A nanobody against an OsmC family protein from Paenibacillus

The surface this nanobody covers is a stretch of beta strands, with a helix along one side and a loop at the edge. It belongs to an OsmC family protein from Paenibacillus. Every complex we will see is a computer model, and every binding outcome is a prediction drawn from such models.

The target sequence is: MQVHVKEMKPHEWIGSCGNNQIMIRQQADSSGSATLNRPLDLWMMSLAFAVAESIRSYATEKAWDLQSLQVDAVDEVSDQGKLLYVTFHITAAGLQKEERDEVFSAVRTTCTLLRLVNKEIEMYFADRLANE

The starting nanobody is: QVQLVESGGGLVQAEGSLRLSCLVSGDVSNIDFMGWYRQAPGKQREFVARILDSGRTDYADSVRGRFTISKDNSKKTLYLQMGSLQPEDTAVYYCRLLSYYDYWGQGTQVTVSS

We number straight along each chain, without an antibody numbering scheme. At the start, the binder's CDR1 lies against target Y85 and Y124, CDR2 pairs with E122, and CDR3 runs from T87 and H89 across to D101 and D127. The framework reaches target E76, L84, Y85 and the loop at D79 and Q80. Each round alters the binder and compares it with the baseline, the best design so far.

We begin with S99->A in CDR3, and the predicted advantage goes to the variant by a wide margin. The serine only grazes target F125, and the alanine grazes F125 and A126. The larger change is next door, where binder Y100 gains hydrogen bonds to target D101 and D127 and packs against F104. Perhaps removing the hydroxyl lets the loop settle better against the helix. This variant becomes the baseline.

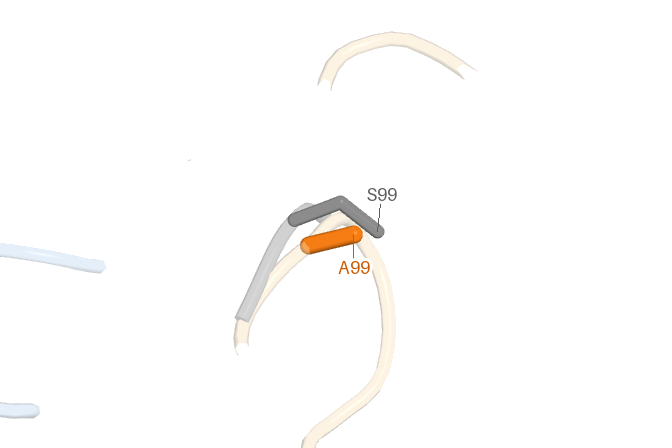
S99->A, with no target residue near enough to draw; in the close-ups, old side chains are gray, new ones orange and target residues blue. Throughout, dashed lines are the polar contacts of just the one model drawn; the discussion ignores those that don't recur across predictions.

Round two is D53->S in CDR2, and the predicted verdict is neutral for binding. Neither side chain keeps a steady contact with the target, which fits the lack of effect. The baseline stays.

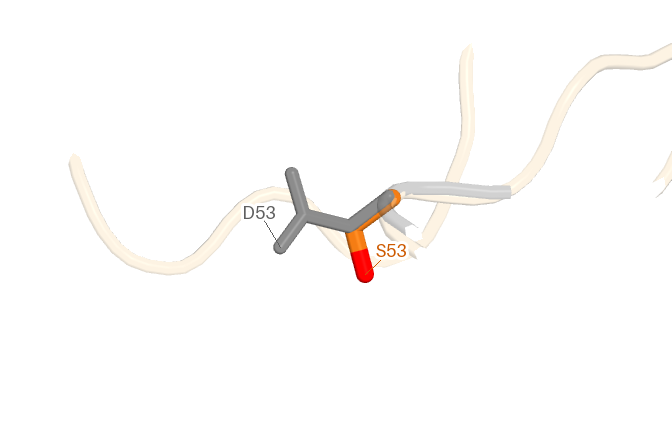
D53->S, with no target residue close enough to be drawn.

Under L98->M, Y100->W and Y101->H together, predicted affinity drops sharply. In the baseline, binder L98 packs against target T87 and Y124, Y100 hydrogen-bonds to D101 and D127, and Y101 rests along K97, D127, A130 and N131. The variant cannot be placed reliably, so its contacts are unknown, and we cannot blame any one of these CDR3 substitutions.

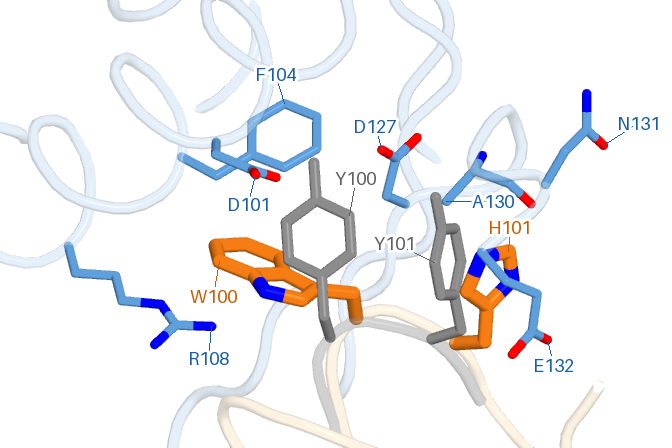
Y100->W and Y101->H, with target residues including D101, F104, D127 and A130.

Next we set D58->E, in CDR2, against the baseline, and the prediction strongly favors the baseline. The aspartate has no steady partner on the target, and the glutamate adds only a methylene, yet the model finds no dependable binding position. The contacts do not explain this.

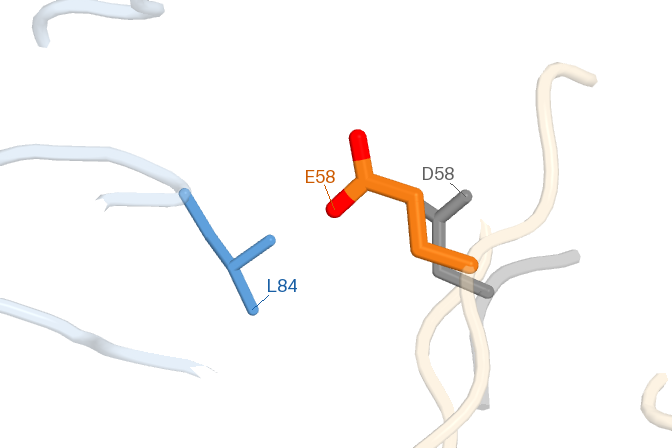
D58->E, shown with target L84.

Round five brings R50->K in CDR2, predicted to be strongly destabilizing for binding. The arginine lies against target Y85, forms a salt bridge with E122 and hydrogen-bonds to Y124. With lysine, the complex becomes uncertain. Lysine keeps the charge, so the likely loss is the reach and the flat guanidinium group, which can serve several partners at once.

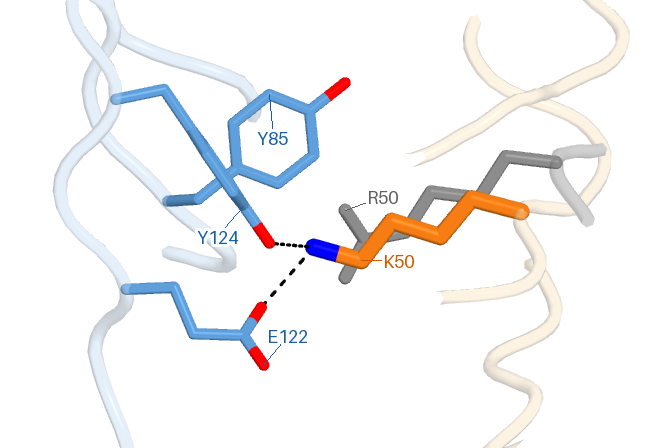
R50->K, with target Y85, E122 and Y124.

With Y101->T in CDR3, the computed affinity falls a long way. The tyrosine covers target K97, D127, A130 and N131, while the threonine variant has no convincing placement. A short, branched side chain probably cannot span that patch.

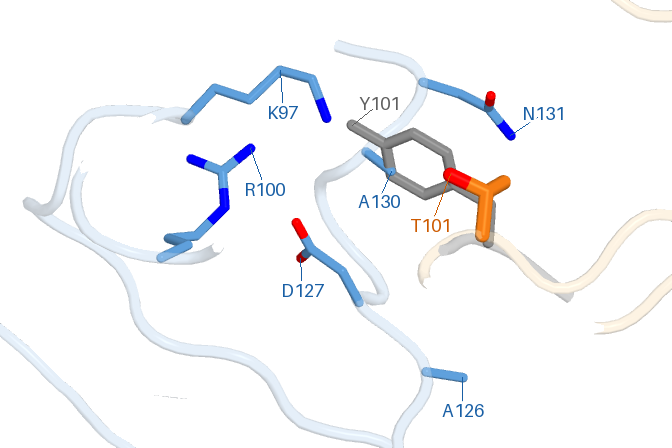
Y101->T, with target residues including K97, D127, A130 and N131.

Now we compare R50->F, Y101->N and D102->Y with the baseline, which keeps a large predicted advantage. Phenylalanine cannot make the salt bridge to target E122, asparagine lacks the ring that lay along D127, and tyrosine replaces a CDR3 aspartate that hydrogen-bonds to target H89. No reliable complex emerges, and any of the three could contribute.

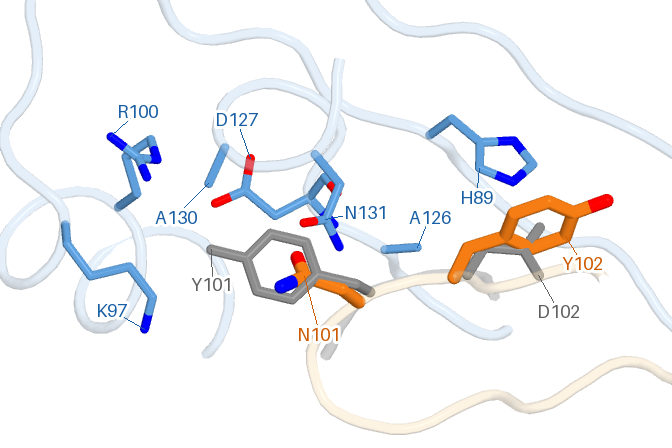
Y101->N and D102->Y, laid onto the earlier design's pose, with target residues including H89, K97 and D127.

Round eight combines D32->S, R96->S and Y100->L, and the modelled verdict is heavily destabilizing. Binder D32, in CDR1, packs against target Y124, and R96, in CDR3, hydrogen-bonds to Y85. Serine is shorter than either, and leucine cannot repeat the side-chain hydrogen bonds of Y100. The variant's position is unresolved, and we cannot separate these effects.

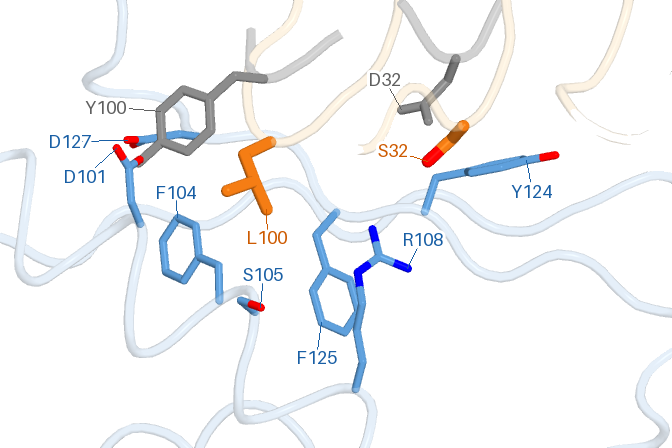
Y100->L and D32->S, with target residues including D101, F104, Y124 and D127.

Under R96->K, Y100->F and Y103->L, all in CDR3, expected affinity moves steeply downward. These look like mild changes, and binder Y103 only brushes target N131. But lysine alters the group that bonds to target Y85, and phenylalanine lacks the hydroxyl of Y100. Lost polar contacts are a plausible cause, though the model gives no trustworthy arrangement to check.

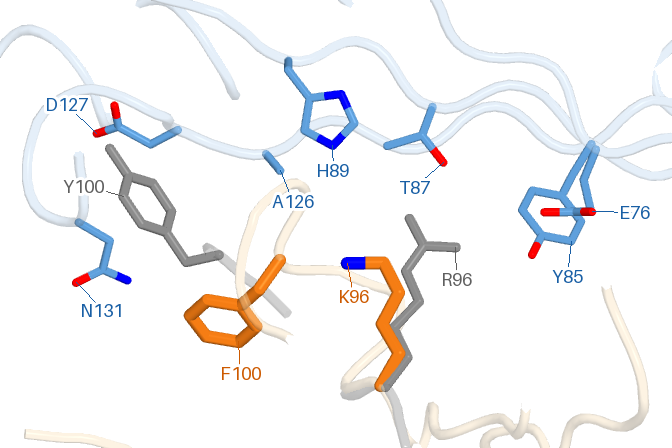
Y100->F and R96->K, laid onto the earlier design's pose, with target residues including Y85, T87 and D127.

We then put D53->S, D58->E and Y100->R up against the baseline, and the predicted advantage is clearly with the variant. Positions 53 and 58 make no steady contact before or after. The new arginine forms salt bridges with target D101 and D127, where tyrosine made hydrogen bonds, and it keeps the packing on F104 and the backbone hydrogen bond to D127. There are apparent costs, since it sits near the like charge of the target's own R100, and binder D102 loses its hydrogen bond to target H89.

Pairing a positive charge with two acids is the natural explanation, but the arginine is not tested alone. Notice too that D58->E, so unfavorable by itself, is tolerated here, for reasons the contacts do not reveal. All three substitutions enter the baseline.

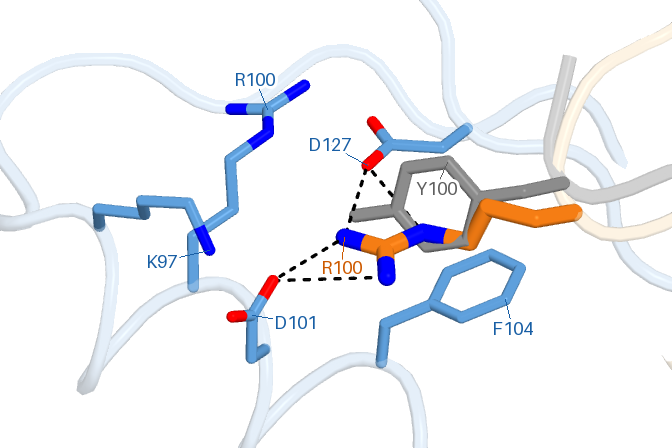
Y100->R, with target K97, R100, D101, F104 and D127.

Round eleven joins D32->R, R96->K and A99->Y, and is predicted to be severely destabilizing. It reverses a charge beside target Y124, changes the hydrogen-bond donor to Y85, and puts a large ring where alanine just touches F125 and A126. Crowding may play a part, but with no credible placement the cause stays open.

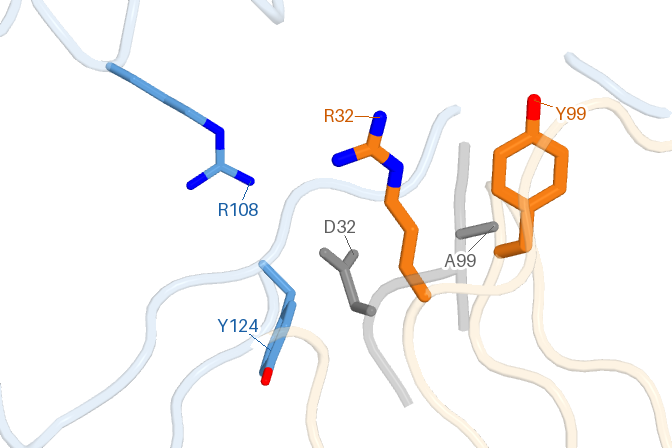
D32->R and A99->Y, with target R108 and Y124.

With R56->E, L98->R and R100->S, the predicted affinity is far lower. Binder R56, in CDR2, forms a salt bridge with target E122, which a glutamate would be expected to repel. Position 98 gains a charge where leucine packed on target T87 and Y124, and serine at 100 cannot form the salt bridges to D101 and D127. The model cannot settle on a complex, and each change is a suspect.

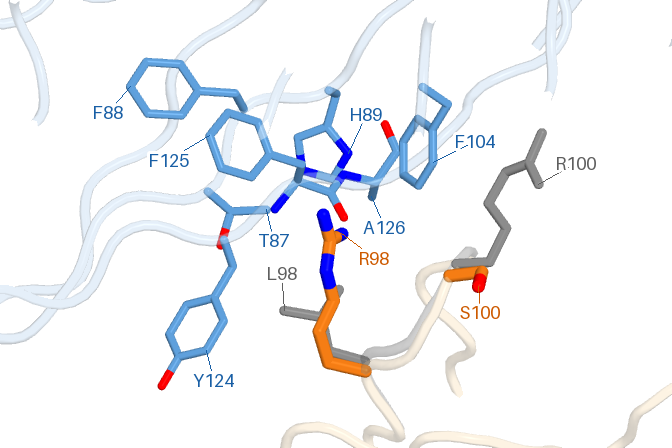
R100->S and L98->R, laid onto the earlier design's pose, with target residues including T87, F104 and Y124.

For R50->W versus the baseline, the computed advantage lies firmly with the baseline. The arginine now packs on both target Y85 and Y124, while still bonding to E122 and Y124. Tryptophan offers a flat surface but no charge, and leaves the binder without a well-defined position. Taken with the lysine result, this suggests the site needs both charge and shape.

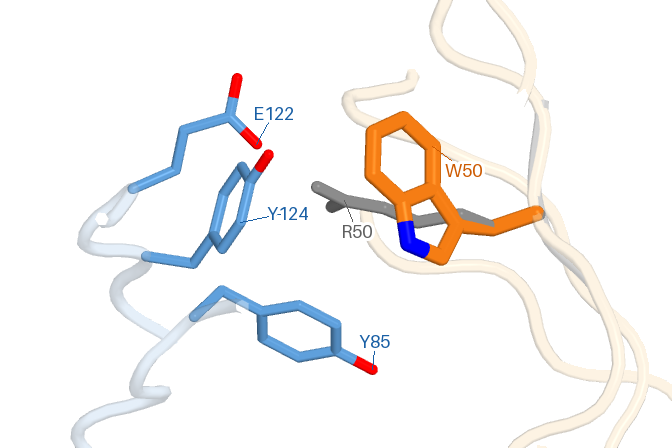
R50->W, laid onto the earlier design's pose, with target Y85, E122 and Y124.

Round fourteen is Y101->Q, and the predicted verdict is destabilizing, plainly though not drastically. In this baseline the tyrosine packs against target D127, whereas glutamine only skims A126 and D127. As with threonine, the broad ring seems to be what is missed.

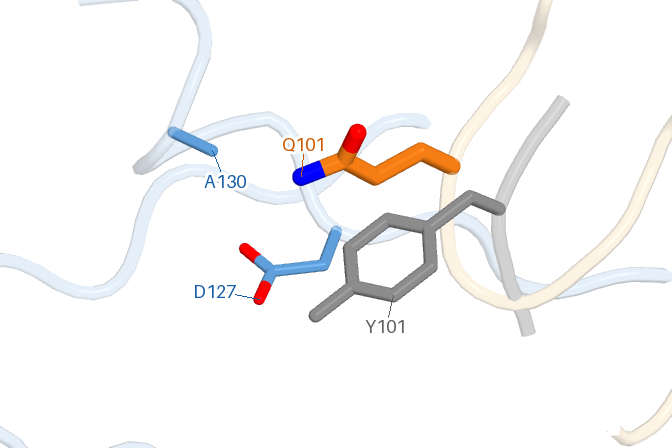
Y101->Q, with target D127 and A130.

Under R100->F, the modelled affinity drops markedly, and the binder's placement becomes unreliable. The arginine pairs with target D101 and D127 and packs on F104. Phenylalanine might keep the packing, but it offers the acids neither a charge nor a hydroxyl, which probably explains the loss.

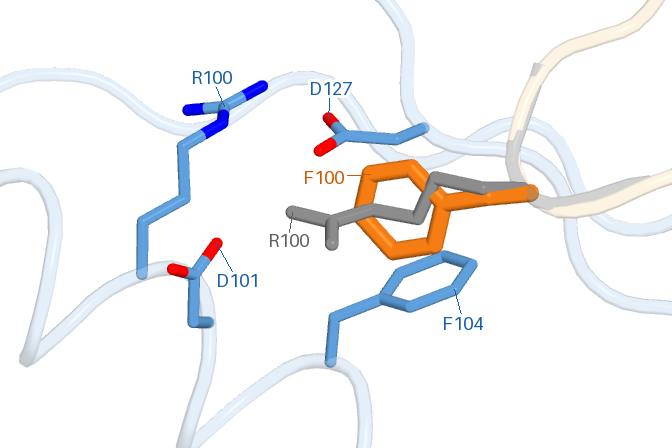
R100->F, laid onto the earlier design's pose, with target R100, D101, F104 and D127.

The best design overall is therefore the one from round ten, carrying D53->S, D58->E, S99->A and Y100->R. It is predicted to bind far better than the starting nanobody, with moderate confidence in the modelled interface.

Its sequence is: QVQLVESGGGLVQAEGSLRLSCLVSGDVSNIDFMGWYRQAPGKQREFVARILSSGRTEYADSVRGRFTISKDNSKKTLYLQMGSLQPEDTAVYYCRLLARYDYWGQGTQVTVSS

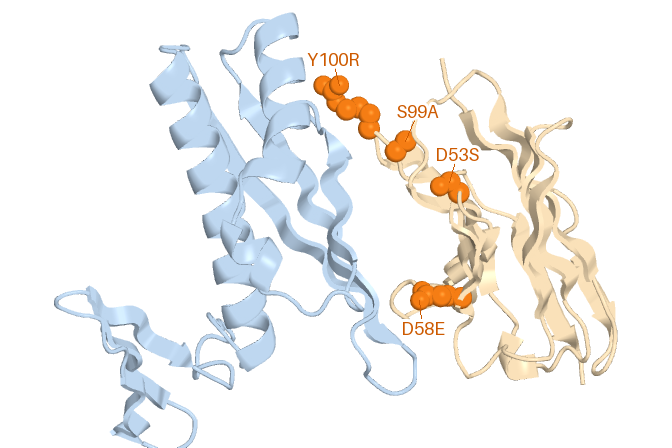
The whole final complex, with the target pale blue, the binder pale orange and the side chains that differ from the start as orange spheres.

So what does this target want? On the strands, the predictions favor arginine at binder position 50, meeting target Y85, E122 and Y124. In CDR3 they favor a small alanine at 99, a tyrosine ring at 101, and a side chain at 100 that can bond to target D101 and D127 while packing on F104, with arginine there in the best design.

Binder D32, R56, R96, L98 and D102 also carry the interface, though they change only in groups, so their individual worth is uncertain. F33, Y37, F47, D61 and S62 make contacts but are never varied. Position 53 accepts aspartate or serine, and the effect of glutamate at 58 appears to depend on what accompanies it. The predictions argue against lysine or an aromatic at 50, a purely hydrophobic residue at 100, and smaller polar side chains at 101.